Designing a minibinder against intraflagellar transport protein 25 homolog

The target is intraflagellar transport protein 25 homolog: MRKVDLCLSSEGAEVILATSSDEKHPPESVIDGNPETFWTTTGMFPQEFIISFHKHVRIEKLVIQSYLVRTLRIEKSTSKEPVDFEQWIEREFTHTEGQLQNEIMACECSATYLRVIIVSAFDHFASVHSISAEGVAISDLS

The starting binder is: MSEEEKIEILIEIINILTNMEYVLKEVYKYFQEGNMKRYNFYKQIYDIFKARLEELLREVLEA

Modelled complex:
Amino acid sequence: MRKVDLCLSSEGAEVILATSSDEKHPPESVIDGNPETFWTTTGMFPQEFIISFHKHVRIEKLVIQSYLVRTLRIEKSTSKEPVDFEQWIEREFTHTEGQLQNEIMACECSATYLRVIIVSAFDHFASVHSISAEGVAISDLS
Amino acid sequence: MSEEEKIEILIEIINILTNMEYVLKEVYKYFQEGNMKRYNFYKQIYDIFKARLEELLREVLEA
């Protein structure tokens, strides 16, 4: 199968939970393929969102565009339901004033869900502008 | 609404007000500098926090 961006909503991905939300800047902004849209934290850290792929996928590379994120943790689940998450990635980001963070993680996993946790920020909020995951679908979940 | 739930919402209100103060300073700074890209970004953040504050205030007032 050809590799695709598994995190695009056009590929069936969905944000099923977010601890911060705004009607005009919904958490789906991170998976719409448009880095000009964003999701931001609106509460005390940690803040998180969960992406469902609605299928079993193999991820080979993850790219995150963000702002003010200090510590990011990503957990994965291979369950049919969004449970039994285990840690996959934990990264300390750097920050340069006025510049988006562009973090590339060449890490492999199998998953049906990703739990993206903003553990801490360089300031009072952090935003996520896009997440992309290069990989392949293994099977559909129904 | 329980008193514990009301207290939790009030703590969230204090937090969002603190964040709004910080963001408003950035909005003002970038407006004065003529940096419209960053002004627009921080203005959007401010508007998001304001909407969240209004949401939290409605929850407290309805209790």
């Amino acid at each position: 199968m050809r590799k695709v961006d598994l995190c695009l909503s056009s590929e069936g991905a969905e944000v099923i939970l977010a601890t911060s939300s705004d009607e005009k800047h919904p958490p789906e902004s991170v998976i719409d393929g448009n880095p000009e849209t964003f999701w931001t934290t609106t509460g005390m850290f940690p803040q998180e969102f969960i992406i469902s792929f609605h299928k079993h996928v193999r991820i080979e590379k993850l790219v995150i565009q963000s702002y003010l994120v200090r510590t990011l943790r990503i957990e994965k689940s291979t369950s049919k339901e969004p449970v039994d998450f285990e840690q996959w990635i934990e990264r300390e980001f750097t920050h340069t004033e006025g510049q988006l963070q562009n973090e590339i993680m060449a890490c492999e996993c199998s998953a049906t869900y990703l739990r993206v946790i903003i553990v801490s920020a360089f300031d009072h909020f952090a935003s996520v502008h896009s997440i992309s995951a290069e990989g392949v679908a293994i099977s559909d979940l129904s | 609404m329980s008193e514990e739930e009301k207290i939790e919402i009030l703590i969230e209100i204090i937090n969002i007000l603190t964040n709004m103060e910080y963001v408003l300073k950035e909005v003002y700074k970038y407006f004065q500098e003529g940096n419209m890209k960053r002004y627009n970004f921080y203005k959007q953040i401010y508007d998001i926090f304001k909407a969240r504050l209004e949401e939290l205030l409605r929850e407290v007032l309805e209790a």

Every structure and binding outcome here is computed; nothing comes from measurement.

Q: Lys29, in the binder's first helix, forms a salt bridge with target Glu97. What does K29I do?

A: Predicted affinity is about the same, so the start remains the running best. Ile29 makes no lasting contact, suggesting that this bridge contributes little here.

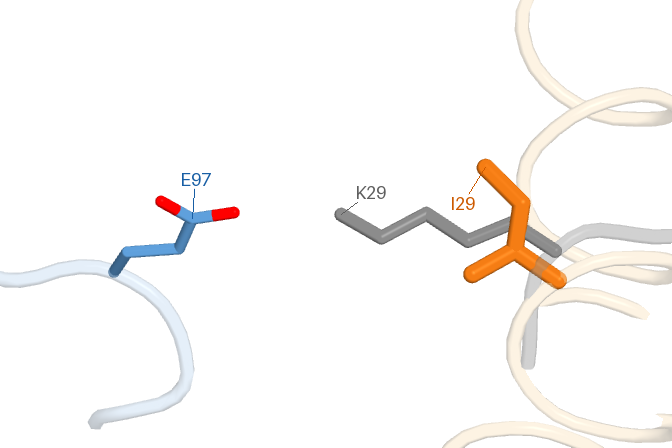
K29I beside target Glu97, with the old side chain gray, the new one orange and target residues blue. Only one of the repeated predictions is pictured each time, with dashes for its possible hydrogen bonds; the description keeps to bonds found in a majority of the models.

Q: In the binder's second helix, Ile48 touches target Asp22, His25, Phe38 and Thr40, while Phe49 touches target Thr42 and Phe125. What about I48Y with F49T?

A: This variant is less likely to bind, by the model, and is dropped. It cannot be placed reliably on the target, so contacts offer no explanation.

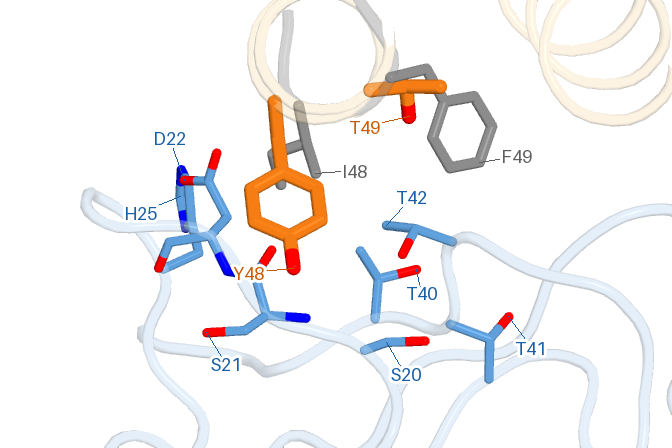
I48Y and F49T laid onto the earlier pose, near target Asp22, His25, Thr40 and Thr42.

Q: Binder Arg38, in the second helix, hydrogen-bonds to target Tyr67 and touches Gly98. How does R38F fare?

A: It is expected to enhance affinity greatly and becomes the running best. The ring lies against target Tyr67, Gly98, Gln99 and Leu100, and binder Tyr30 now reaches target Gly98. A flat, nonpolar surface probably suits this patch better than a flexible charged chain.

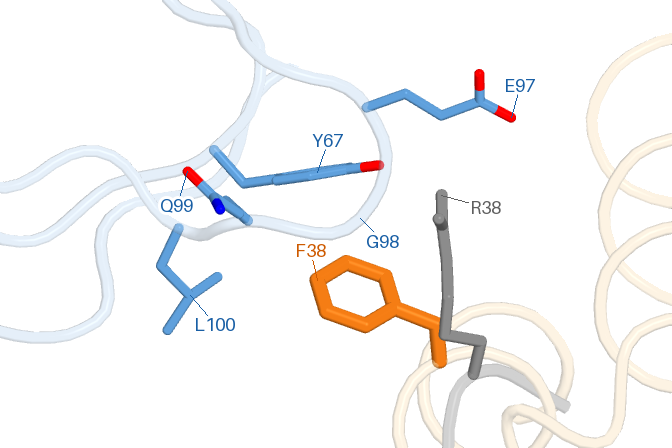
R38F with target Tyr67 and Glu97 through Leu100.

Q: Binder Asn15, in the first helix, rests on target Met44; Ala51, in the second, grazes target Asp22. What follows from N15Y with A51N?

A: Predicted affinity is higher, and both replacements stay. Tyr15 covers target Gly43 and Met44 and hydrogen-bonds to the backbones of Gly43 and His124. Asn51 remains marginal, making Tyr15 the likelier, though untested, cause.

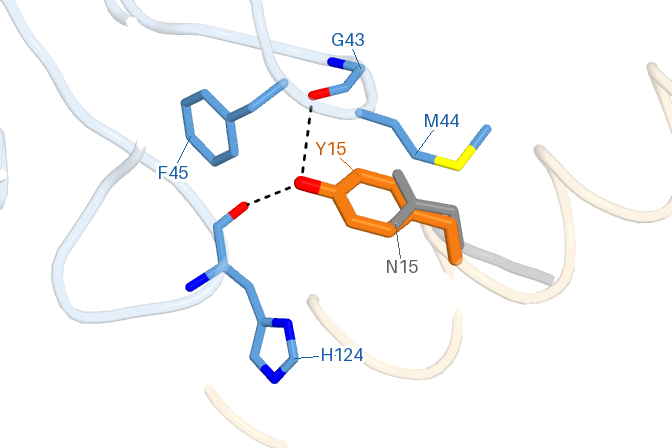
N15Y with target Gly43, Met44 and His124.

Q: Binder Ile11 grazes target Met44, and binder Tyr22 hydrogen-bonds to target Asp123 and touches His124. Binder Phe41 sits among target Phe38, Tyr67, Phe125 and His129. What do I11R, Y22F and F41Y do together?

A: Predicted affinity hardly moves, and none is kept. Tyr41 adds a hydrogen bond to target Ser127, Phe22 loses the one to target Asp123, and Arg11 stays peripheral. Gains and losses may cancel.

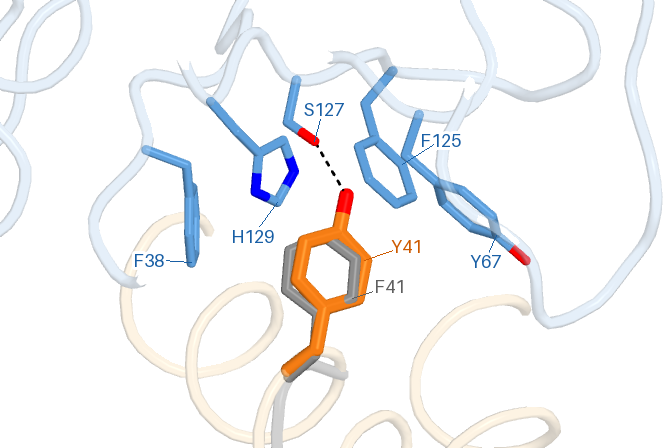
F41Y among target Phe38, Tyr67, Phe125, Ser127 and His129.

Q: Binder Val23 leans on target Phe125, part of the aromatic cluster around binder Phe41. What about V23I with F41H?

A: The pair is expected to reduce affinity and is discarded. Ile23 keeps its contact. His41 hydrogen-bonds to target Ser127 but leaves Phe125 and His129, so the smaller, polar ring may fill the site poorly.

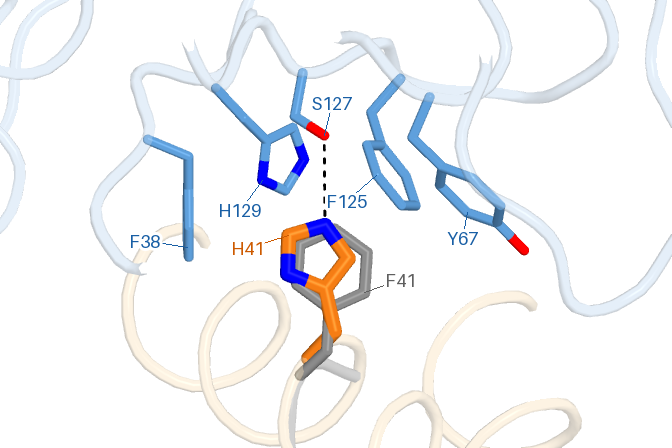
F41H among target Phe38, Tyr67, Phe125, Ser127 and His129.

Q: Binder Tyr30 hydrogen-bonds to the backbone of target Gly98, and binder Ile48 still touches target Asp22, His25, Phe38 and Thr40. How do Y30F and I48A fare?

A: This variant is more likely to bind, by the model, and becomes the running best. Phe30 rests on target Glu97 and Gly98. Ala48 touches only target Asp22, to which binder Asn51 now hydrogen-bonds. Less bulk may let the helix settle, though either replacement could be responsible.

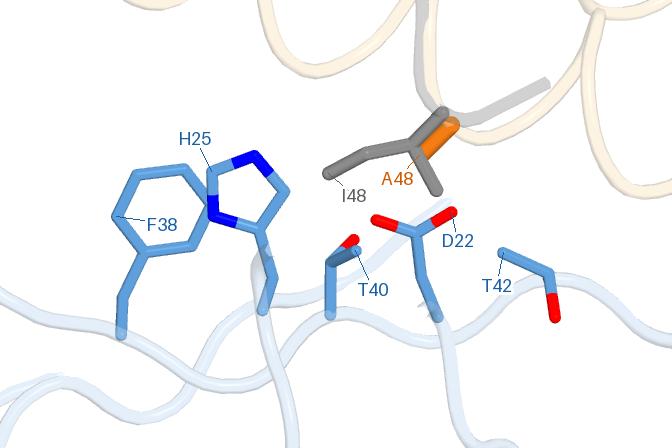
I48A with target Asp22, His25, Phe38 and Thr40.

Q: Binder Gln44 meets target His25 and Phe38; its neighbor Ile45 meets target Phe38, Thr40 and Phe125. What comes of Q44E with I45V?

A: Predicted affinity is similar, and the running best stands. Glu44 gains a hydrogen bond to target His25 while the shorter Val45 loses target Thr40, perhaps an even trade.

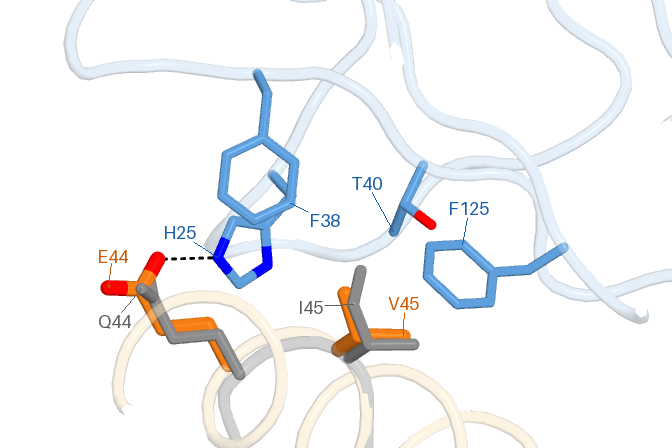
Q44E and I45V with target His25, Phe38, Thr40 and Phe125.

Q: Binder Phe41 now touches target Ser127 as well as the aromatic cluster. What does F41N do?

A: Predicted affinity is far lower, so Phe41 stays. Asn41 merely brushes target Phe38 and His129. A small amide apparently cannot replace the ring's broad packing surface.

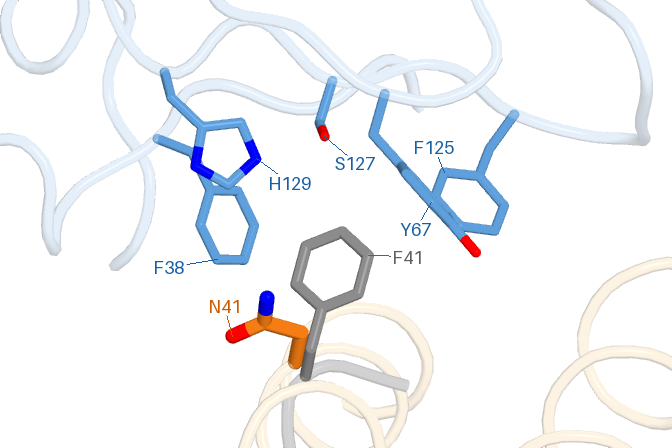
F41N among target Phe38, Tyr67, Phe125, Ser127 and His129.

Q: Binder Asn19 hydrogen-bonds to the side chain and backbone of target His124, and binder Arg52 touches target Thr42. What about N19Q with R52Y?

A: The variant is less likely to bind, by the model, and is set aside. Tyr52 keeps its contact, but binder Gln19 and Tyr15 both lose hold of the target His124 backbone. The longer amide may disturb the local fit.

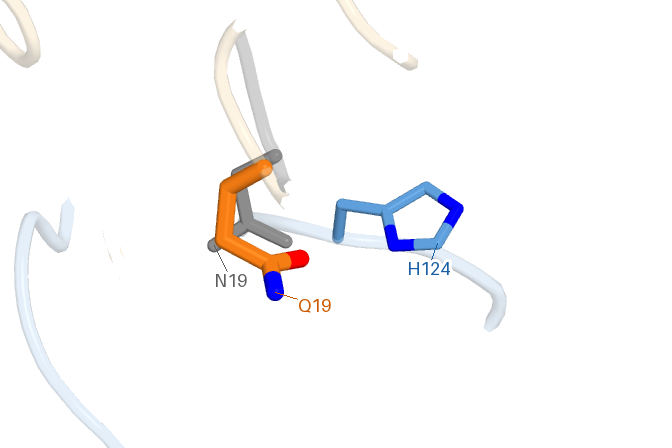
N19Q beside target His124.

Q: Binder Ile16 grazes target Thr42, while binder Phe41 occupies the aromatic cluster. How do I16R and F41Y fare?

A: They are expected to reduce affinity sharply, and neither stays. Arg16 hydrogen-bonds to the target Thr42 backbone and Tyr41 to target Ser127, yet binder Asn19, Val23 and Phe49 lose contacts. Since F41Y appeared earlier without net harm, crowding by arginine is plausible.

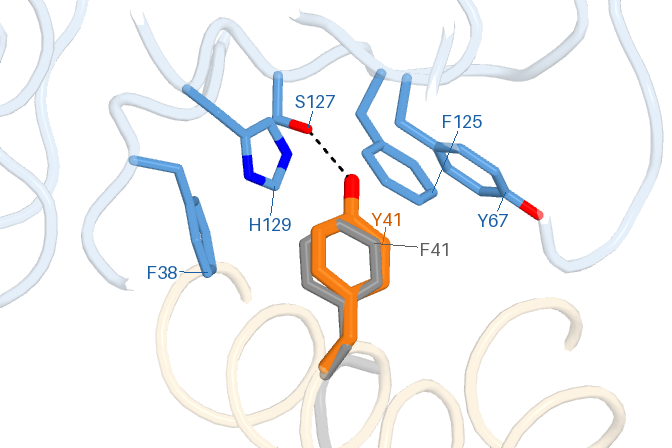
F41Y with target Phe38, Tyr67, Phe125, Ser127 and His129.

Q: On the binder's first helix, Tyr22 now touches only target His124, and Glu26 lies near the likewise negative target Glu97. What do Y22R and E26K do?

A: Predicted affinity is higher, and both carry forward. Arg22 forms a salt bridge with target Asp123, and Lys26 with target Glu97. Matching these charges probably outweighs binder Asn19's lost hydrogen bonds.

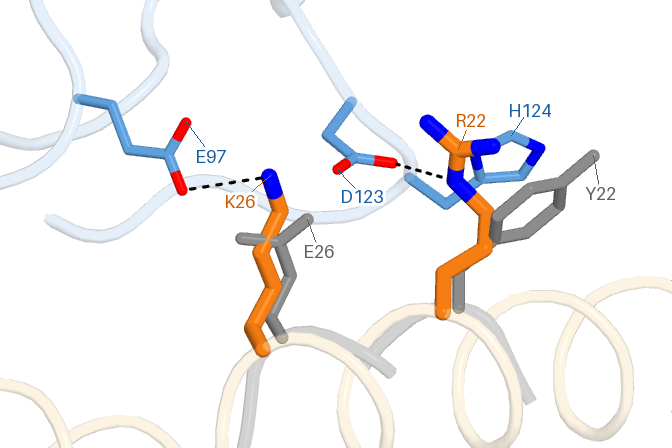
Y22R and E26K with target Glu97, Asp123 and His124.

Q: Binder Asp47, in the second helix, has no stable target contact. What about D47E?

A: Predicted affinity is essentially unchanged, and Asp47 stays. Glu47 has the same charge and also finds no partner, which likely explains it.

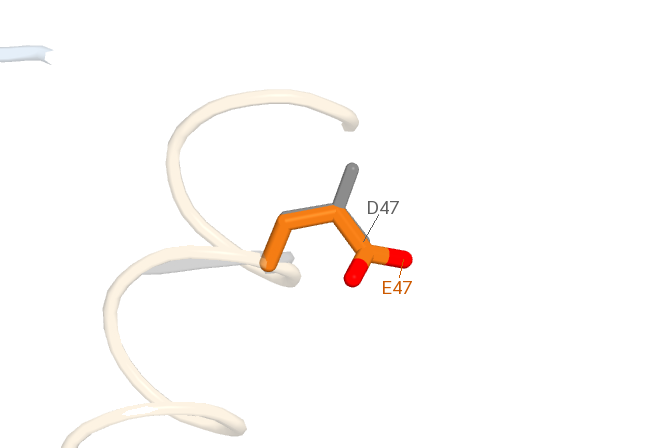
D47E, with no target residue near enough to draw.

Q: Binder Tyr42 lies against target Tyr67 and Phe125, and binder Ile45 against target Phe38, Thr40 and Phe125. What follows from Y42W with I45Q?

A: This variant is far less likely to bind, by the model, and is dropped. Trp42 reaches target Leu68. Gln45 hydrogen-bonds to target Thr40 and the Thr41 backbone but leaves Phe38, and binder Arg22 loses its salt bridge. Added bulk, polarity in a nonpolar patch, or both may be responsible.

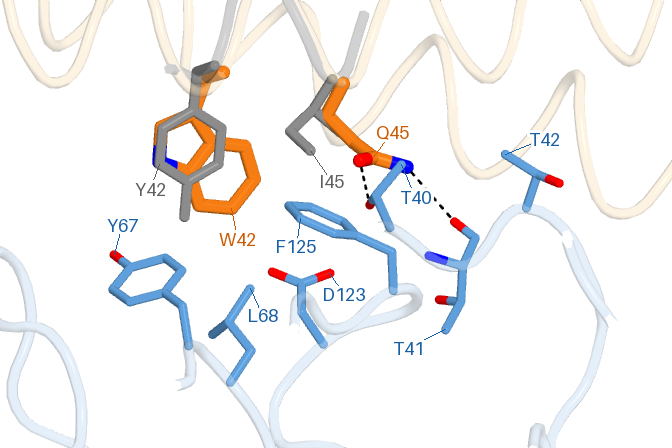
Y42W and I45Q with target Thr40, Thr41, Tyr67, Leu68 and Phe125.

Q: Binder Gln44 still touches target His25 and Phe38. How does Q44D fare?

A: The variant is about as likely to bind, by the model, and is not adopted. Asp44 keeps only target His25, so this position's contact with target Phe38 seems dispensable.

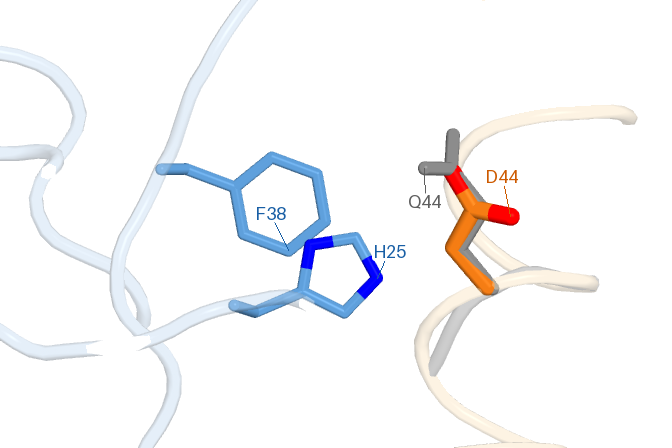
Q44D with target His25 and Phe38.

Q: Binder Asn19 touches target His124, binder Tyr42 meets target Tyr67 and Phe125, and binder Asn51 hydrogen-bonds to target Asp22. What do N19G, Y42H and N51S do?

A: Together they are expected to enhance affinity, giving a new running best. His42 keeps both partners, while Gly19 and Ser51 scarcely reach theirs. Binder Ile11, Thr18 and Arg22 gain packing against target Met44, His124 and Asp123, respectively. Smaller side chains may allow a closer approach, but no single replacement can be credited.

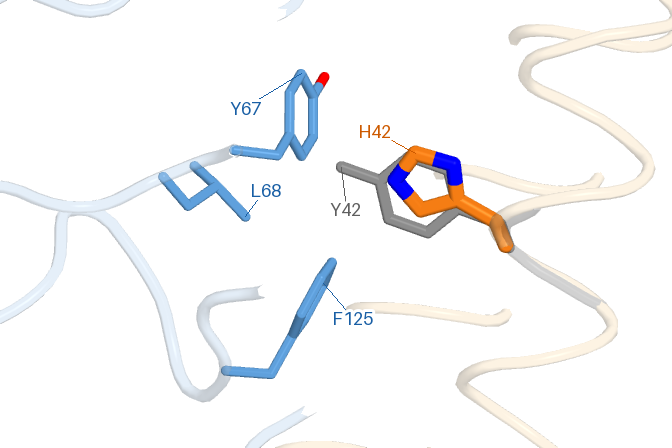
Y42H with target Tyr67, Leu68 and Phe125.

Q: Binder His42 touches target Tyr67 and Phe125, and binder Ala48 touches target Asp22. What about H42L with A48K?

A: Predicted affinity is much lower, and the running best stands. Leu42 loses target Tyr67. Lys48 forms a salt bridge with target Asp22 and reaches Thr40 and Thr42, while binder Ile11 and Lys29 lose contacts. The long lysine may shift the binder, or the missing ring may matter.

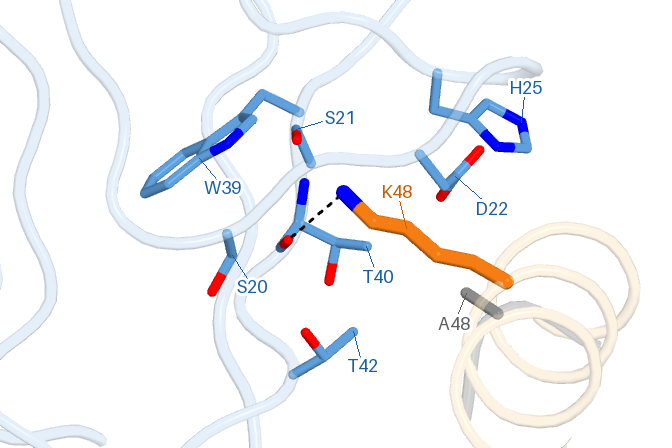
A48K with target Asp22, Thr40 and Thr42.

The overall best carries N15Y, N19G, Y22R, E26K, Y30F, R38F, Y42H, I48A and serine at position 51. Its interface is confidently modelled, and its predicted affinity is far higher than the starting binder's.

Its sequence is: MSEEEKIEILIEIIYILTGMERVLKKVYKFFQEGNMKFYNFHKQIYDAFKSRLEELLREVLEA

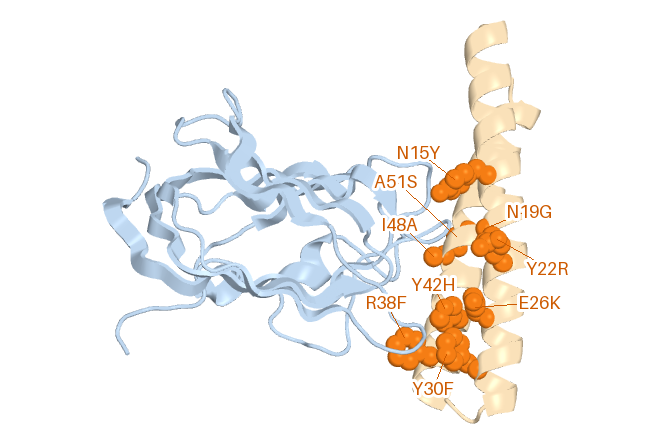
The final complex, with the target pale blue, the binder pale orange and changed side chains as orange spheres.

The predictions favor an aromatic, largely nonpolar core on the binder's second helix. The clearest evidence supports phenylalanine at binder position 38, against target Tyr67 and the Gly98 to Leu100 loop, and at binder position 41, among target Phe38, Tyr67, Phe125 and His129. Combined replacements suggest keeping a modest ring at binder position 42, nonpolar side chains at 45 and 49, and a small one at 48.

On the first helix, again judging from combined replacements, they favor binder Tyr15 over target Gly43 and Met44, little bulk at binder position 19, and binder Phe30 beside target Gly98. They also favor positive charges at binder positions 22 and 26, facing target Asp123 and Glu97. Binder positions 29, 44 and 47 tolerate the replacements tried.

The predictions discourage smaller polar residues at binder position 41 and, less certainly, bulk at 16 or 48 and polarity at 45. A new hydrogen bond or salt bridge is no guarantee of higher predicted affinity, especially when packing is lost elsewhere.